# Fitting a minibinder to a DUF3795 domain-containing protein

A polar protein surface poses a problem of exchange: charged side chains and exposed backbone give up water when a binder arrives, and need suitable partners in return. The site on this DUF3795 domain-containing protein combined such groups, many of them in loops, with nonpolar side chains.

Target sequence: MKIRYPEMGICGLACQLCPQYHTDAKSRCGGCKSESRMALGCLFITCAIKKKKIEFCWECKESHDCEKWKKHREAGTKYDSFKCYQKLEEDIDFIQEKGFEEYKRLMDIREEILKDMLDNFNEGRSKSYYCIAATVMKIEELKEALRRAKEKSHGLDMKSKAKVLRSLLEEIAKQEGYSVKLRKKGDEK

Starting 66-residue minibinder: QLDEYEELDLAEDEFNRFQDKYDDGLLTPEEREQLKQFLKKYGFDYNYFHPHMQHRMRHMYREVNQ

Co-folded model of the target and the binder:
Amino acid sequence: MKIRYPEMGICGLACQLCPQYHTDAKSRCGGCKSESRMALGCLFITCAIKKKKIEFCWECKESHDCEKWKKHREAGTKYDSFKCYQKLEEDIDFIQEKGFEEYKRLMDIREEILKDMLDNFNEGRSKSYYCIAATVMKIEELKEALRRAKEKSHGLDMKSKAKVLRSLLEEIAKQEGYSVKLRKKGDEK
Amino acid sequence: QLDEYEELDLAEDEFNRFQDKYDDGLLTPEEREQLKQFLKKYGFDYNYFHPHMQHRMRHMYREVNQ
């Protein structure tokens, strides 16, 4: 089977926005469809990729009756420990309506914004925050926050740049009602 | 005080450094003890990590205590 969309998880997660995708460590995660993950295996890799020869769980004819898929999506409404499930259902709906190529175009824009934030505003302690912001906020808001951060932090050190950008993103989250709080299993409400 | 995002990022970086040295057999006795303490803190109930990283931490904890 040919993998057409390696940057997208079998379950619909955007690997391009995951903190472990954006590390130089040997342990970097290339996504669930990467060579190392395919060799290690998991429940979804075994079923979707190896057995059924489909790239995504929503392509499965049995998806409506699949308890494992249902539990995964339900967990995504509650937790961010797998890096931001808040948009999972919206993203699946978008892909089914508009197609994967249109989704990927928008995701590539989000990744470019994220890379800019990581390259120019990460003092070593802001990566996960930027990944969640890049997932939940509108592209136009991210671009404006980044533009303002560059203007206000010109010539400052990386620690000060990070403070400026984080403050601007926090302002957007409060004004627009975005959740940028980490939600972990066991911390419900 | 570090917020939860800062703690998460620092912990991931520290674990990546421990893992690299552990896999290469380059941990000093002091670093091995530091790794044990790190894994006690983060390996079981700190559920913000990617599941594969969490699984690796638990596995390493068993190995370093053998």
């Amino acid at each position: 089977m040919k993998i057409r969309y390696p940057e997208m998880g079998i379950c619909g997660l955007a690997c391009q926005l995951c903190p472990q995708y954006h590390t130089d460590a040997k342990s970097r995660c290339g996504g669930c469809k990467s060579e190392s993950r395919m060799a290690l295996g998991c429940l979804f890799i075994t079923c979707a990729i190896k057995k059924k020869k489909i790239e995504f769980c929503w392509e499965c004819k049995e998806s409506h009756d699949c308890e494992k898929w249902k539990k995964h999506r339900e967990a995504g409404t509650k937790y961010d420990s797998f890096k931001c499930y808040q948009k999972l259902e919206e993203d699946i709906d978008f892909i089914q309506e508009k197609g994967f190529e249109e989704y990927k175009r928008l995701m590539d824009i989000r990744e470019e914004i994220l890379k800019d934030m990581l390259d120019n505003f990460n003092e070593g302690r802001s990566k996960s925050y930027y990944c969640i912001a890049a997932t939940v906020m509108k592209i136009e808001e991210l671009k404006e926050a980044l533009r303002r951060a560059k203007e206000k932090s010109h010539g400052l050190d990386m620690k000060s740049k990070a403070k400026v950008l984080r403050s601007l993103l926090e302002e957007i989250a409060k004004q627009e009602g975005y959740s940028v709080k980490l939600r972990k299993k066991g911390d419900e409400k | 005080q570090l917020d939860e995002y800062e703690e998460l990022d620092l912990a991931e970086d520290e674990f990546n450094r421990f893992q690299d040295k552990y896999d290469d057999g380059l941990l000093t006795p002091e670093e091995r003890e530091q790794l044990k303490q790190f894994l006690k803190k983060y390996g079981f109930d700190y559920n913000y990590f990617h599941p594969h990283m969490q699984h690796r931490m638990r596995h390493m904890y068993r190995e370093v205590n053998q």

All structures and changes in binding were computed, not measured. Each step made substitutions in the parent, the best binder up to that point.

## The first helix and the target's loops

Step 1, E4->P/N16->H, was favored by the calculation and became the parent. Histidine kept the asparagine's hydrogen bond to target S27 and contact with A25, while also reaching T23. Proline, like the glutamate, only grazed target L182. The broader ring contact may have helped, but binder H50, R56 and H59 also gained contacts.

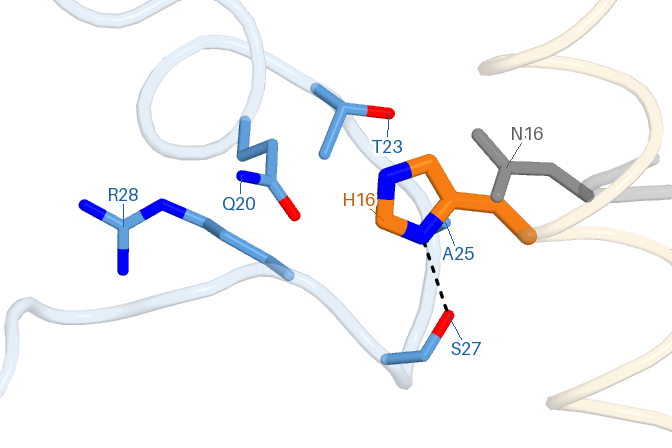
N16->H beside target T23, A25 and S27, with the old side chain gray, the new one orange and target residues blue. The close-ups each come from a single predicted structure, whose polar contacts are dashed; the discussion ignores those that don't recur across predictions.

Step 2, D9->Y/R56->M, was strongly disfavored, and no reliable bound structure emerged. Binder D9 had hydrogen-bonded to the backbone of target S126, K127 and S128, and to the S128 side chain. A compact carboxylate suits such clustered donors, which tyrosine probably could not satisfy. Methionine also lacked the donors with which R56 had engaged the target's S27 backbone.

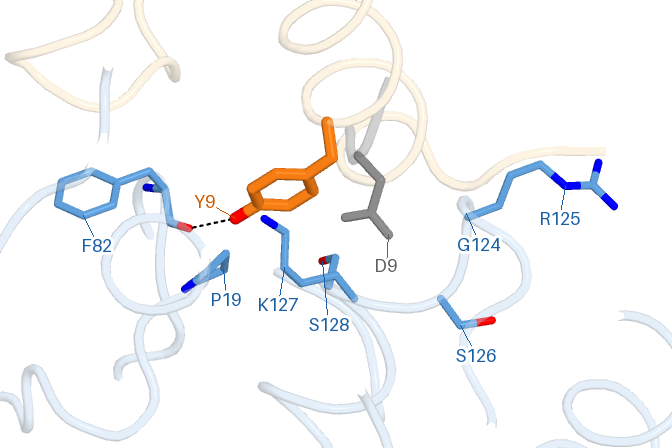
D9->Y near target R125, S126, K127 and S128.

With E12->Q/F49->L in step 3, the modelled interaction got stronger, and both were kept. The glutamate had hardly engaged the target, whereas glutamine, whose neutral amide can donate as well as accept, hydrogen-bonded to target S128. Position 49 remained peripheral, making glutamine the likelier contributor.

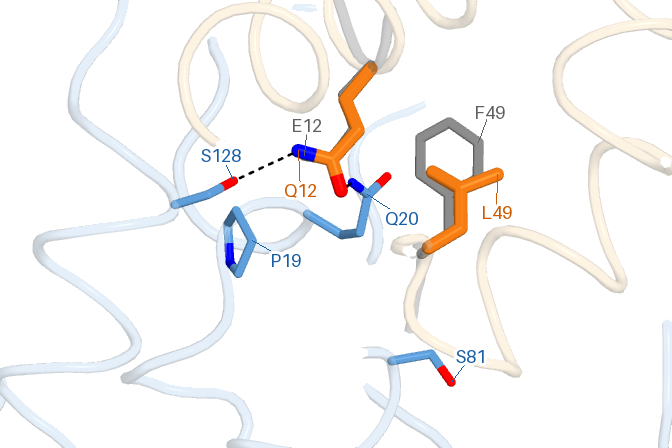
E12->Q/F49->L with target Q20, S81 and S128.

Step 4, D9->H/D13->T, was predicted to bind far worse and could not be placed with confidence. Binder D13 had only skirted target G124 and K127, so suspicion again fell on the loss of the D9 network, although D9 was never changed alone.

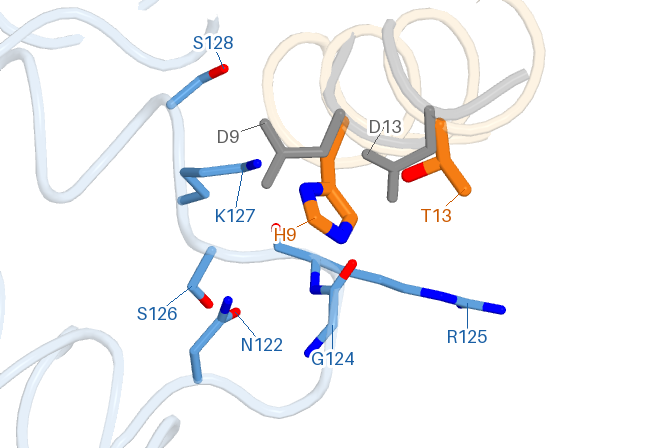
D9->H/D13->T near target G124 through S128, with the variant laid onto the parent's pose.

## Charged and polar groups around the rim

In step 5, D3->E/H50->S made the modelled interaction much weaker. Glutamate preserved the charge but lost the salt bridge to target R166, suggesting that reach mattered. Serine traded the histidine's hydrogen bond and packing with target Y85 for contacts with Q20 and F82. Binder Y5 also lost its hold on target V180.

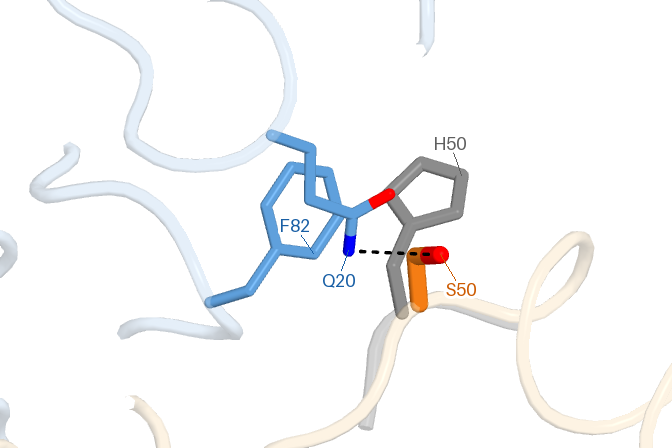
H50->S beside target Q20 and F82, with the parent laid onto the new pose.

The calculation strongly disfavored step 6, D20->P. In the parent, the aspartate had hydrogen-bonded to the backbone of target K26 and S27 and to the S27 side chain. Proline merely rested against K26. It could not replace those bonds and may also have distorted the first helix.

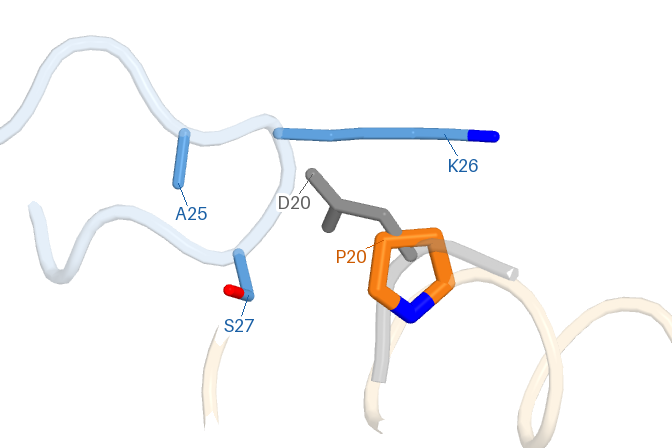
D20->P beside target A25, K26 and S27.

Step 7, N47->R, was predicted to bind better and was carried forward. The asparagine had only brushed target S81. Arginine extended from the binder's loop to form a salt bridge with target E188 and hydrogen bonds to the backbone of R183 and K184. Its length and positive charge apparently suited this stretch, despite the basic residues nearby.

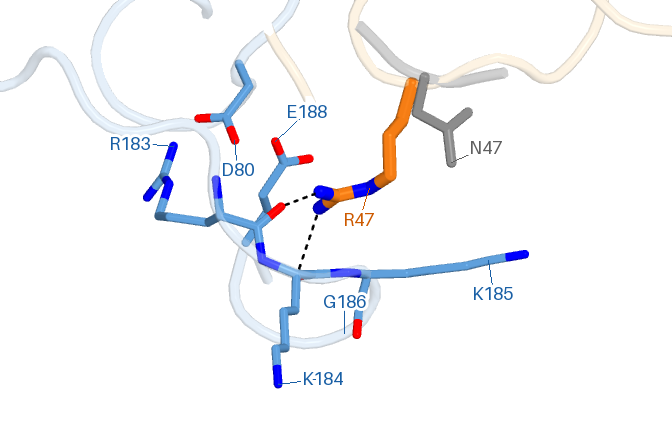
N47->R with target R183, K184, K185 and E188.

Step 8, L8->M/H16->D/R47->E/H55->Q, left the modelled interaction far weaker. Reversing the charge at binder position 47 removed the salt bridge and backbone bonds, consistent with a preference for arginine. However, D16 also lost target T23, Q55 let go of target L40, G41 and C42, and M8 met target F82 instead of S128, so no single cause could be assigned.

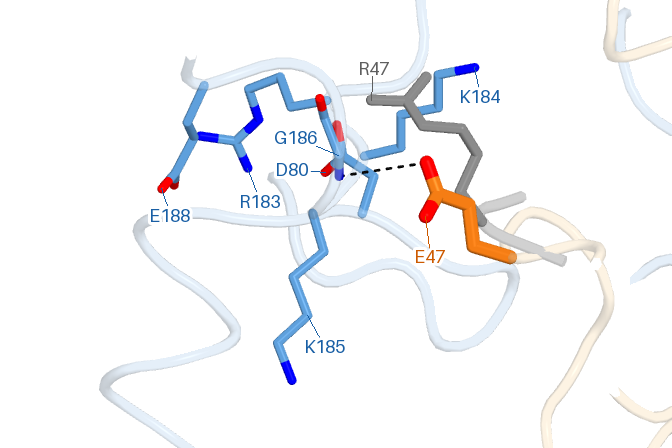
R47->E with target R183, K184, K185 and E188.

## The third helix and its neighbors at the interface

Step 9, M53->T, was disfavored. Threonine replaced the methionine's packing against target Q20 with a hydrogen bond, while binder H55 lost its bond to the target's G41 backbone. In this parent, the new polar contact apparently did not repay those losses.

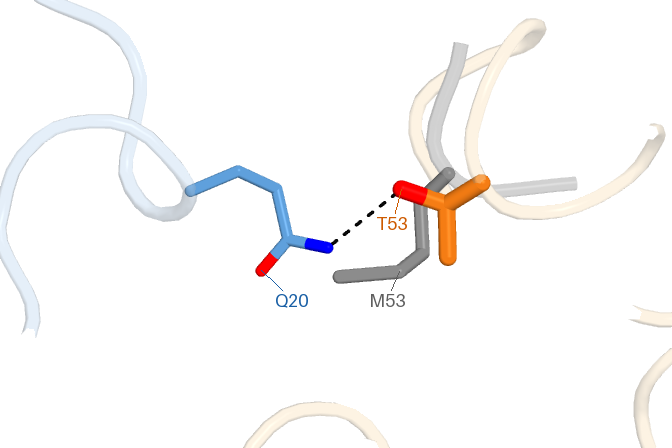
M53->T beside target Q20.

Step 10, L8->M/Q54->Y, was predicted to bind much worse. Methionine retained the leucine's contact with target S128 and added L182, and neither residue at position 54 engaged the target steadily. These contacts did not explain the drop, though binder Y5 and Q12 both lost interactions with target S128.

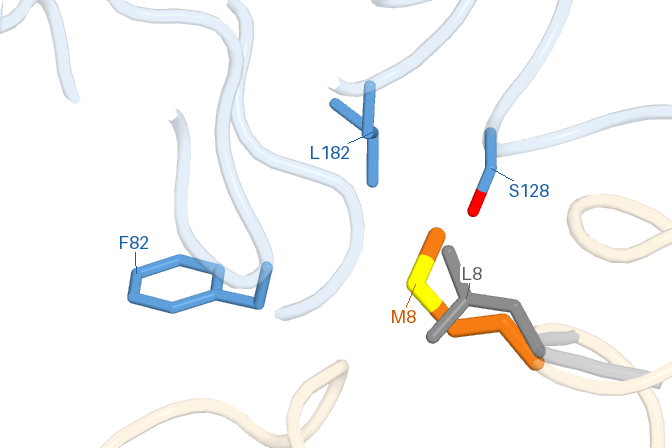
L8->M among target F82, S128 and L182.

The modelled interaction got weaker in step 11, P4->L/L10->Q/H50->I/H52->Q. Binder L4 extended to target R183 and K184, and Q10 settled against target R125. However, I50 gave up target Y85, Q52 gave up target R37, and the salt bridge from binder D3 disappeared. As in step 5, losing the Y85 and R166 contacts accompanied a setback.

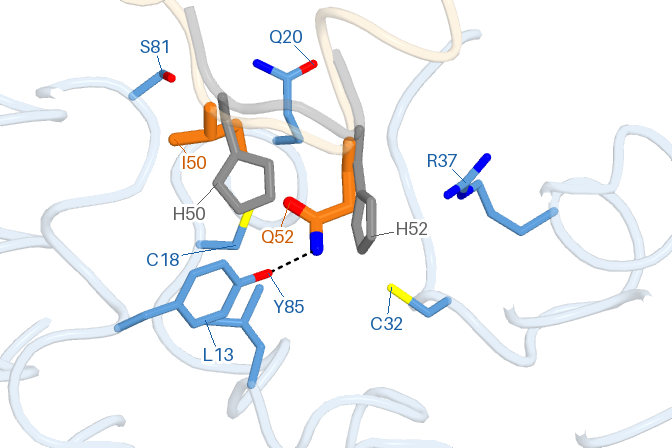
H50->I/H52->Q near target Q20, C32, R37 and Y85.

Step 12, L8->M/M53->T, was predicted to bind worse. Methionine lay against target S128 as leucine had, and threonine both touched and hydrogen-bonded to target Q20. The outcome resembled that of M53->T alone, suggesting that L8->M by itself did not account for the larger loss in step 10.

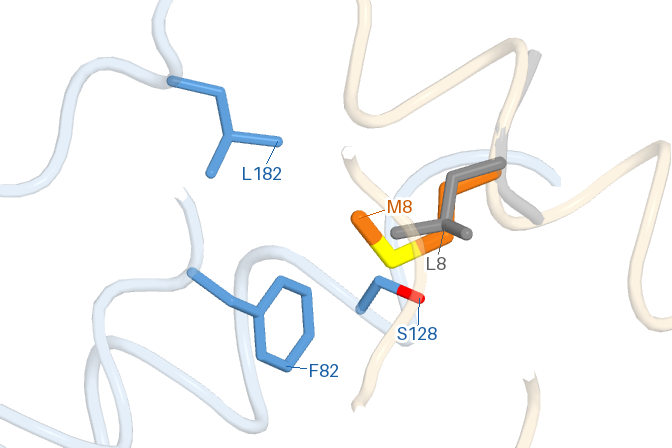
L8->M near target F82, S128 and L182.

Step 13, L2->M/L8->I/D20->E/M53->K, was heavily disfavored and yielded no trustworthy complex. Binder L2 had been marginal, while L8 and M53 had contacted target S128 and Q20, respectively. Lengthening D20 may have displaced its carboxylate from the target's K26 and S27, but the other substitutions could also have been responsible.

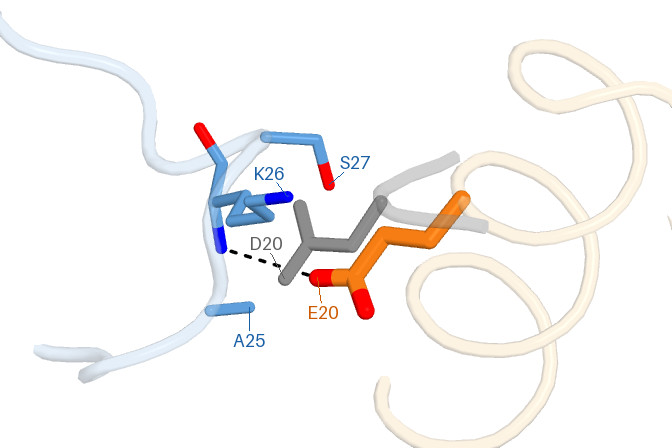
D20->E near target A25, K26 and S27.

Step 14, L35->A/M53->T/H55->E/M60->L, strengthened the modelled interaction and became the parent. Glutamate gave up the histidine's contacts with target L40 and G41, kept C42 and formed a salt bridge with R37. T53 lay against target Q20, and positions 35 and 60 stayed clear of the target. Since M53->T alone had been disfavored, the new charge pair was a plausible source of the gain, though it was not isolated.

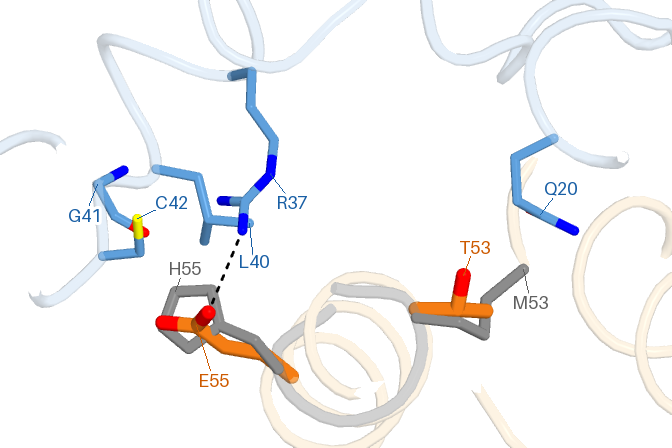
H55->E/M53->T with target Q20, R37 and C42.

## Aromatic side chains near the target's C-terminal segment

The calculation disfavored step 15, F15->L/Y48->H. Histidine kept the tyrosine's hydrogen bond to the target's R183 backbone but exchanged packing with D80, L182 and R183 for K184 and K185. Binder H50 also lost target Y85, while position 15 stayed marginal. The larger ring may have seated the binder's loop better.

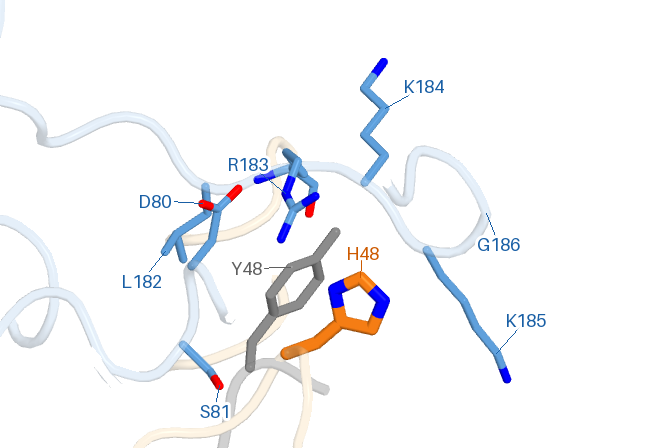
Y48->H among target D80 and L182 through K185.

Step 16, P4->L/Y5->F/P51->G/H52->I, was predicted to bind far worse. Phenylalanine kept the tyrosine's packing but, lacking a hydroxyl, lost the hydrogen bond to the target's V180 backbone. Glycine abandoned target S81 and F82 and probably loosened the third helix. L4 only skimmed target L182, and binder R47 lost several contacts. New packing of I52 against target Q20 and R37 evidently did not compensate.

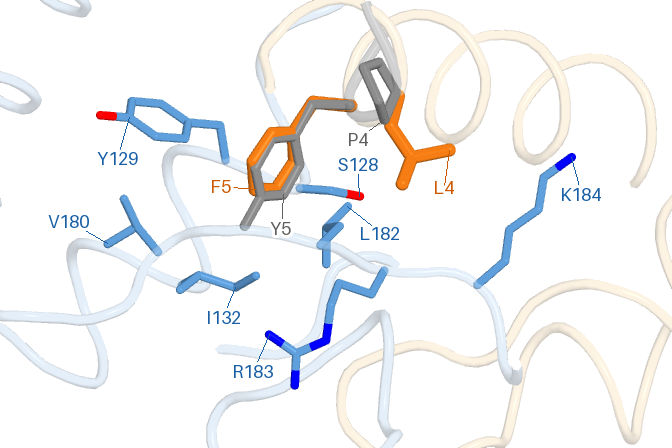
Y5->F/P4->L with target Y129, I132, V180 and L182.

## What this surface asks of a binder

The best design came from step 14 and was predicted to bind far better than the starting minibinder, with a confidently modelled interface. It carried E4->P/E12->Q/N16->H/L35->A/N47->R/F49->L/M53->T/H55->E/M60->L.

Its sequence: QLDPYEELDLAQDEFHRFQDKYDDGLLTPEEREQAKQFLKKYGFDYRYLHPHTQERMRHLYREVNQ

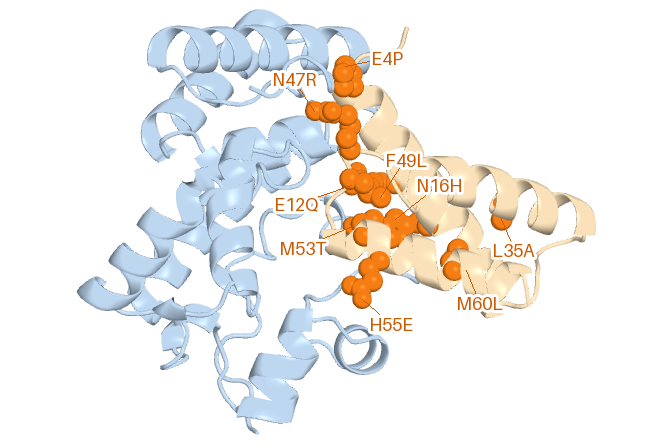
The whole complex, with the target pale blue, the binder pale orange and side chains that differ from the start as orange spheres.

The predictions favored short carboxylates at binder positions 9 and 20, facing the target's backbone at S126 through S128 and at K26 and S27. Between them, they favored Q12 and H16 as hydrogen-bonding partners for target Q20, S27 and S128. Around the rim, they favored complementary charges: binder D3, R47 and E55 opposite target R166, E188 and R37, respectively.

Rings supplied much of the modelled packing. Binder Y5 lay against target Y129, I132, V180 and L182, Y48 against D80 and L182, H50 against Y85, and P51 against F82. The tyrosines and histidine also made hydrogen bonds.

The calculations argued against proline at binder position 20 and against M53->T on its own. Less certainly, because other substitutions came with them, they discouraged rings at position 9, longer acids at 3 and 20, negative charge at 47, and replacement of Y5, Y48, H50 or P51.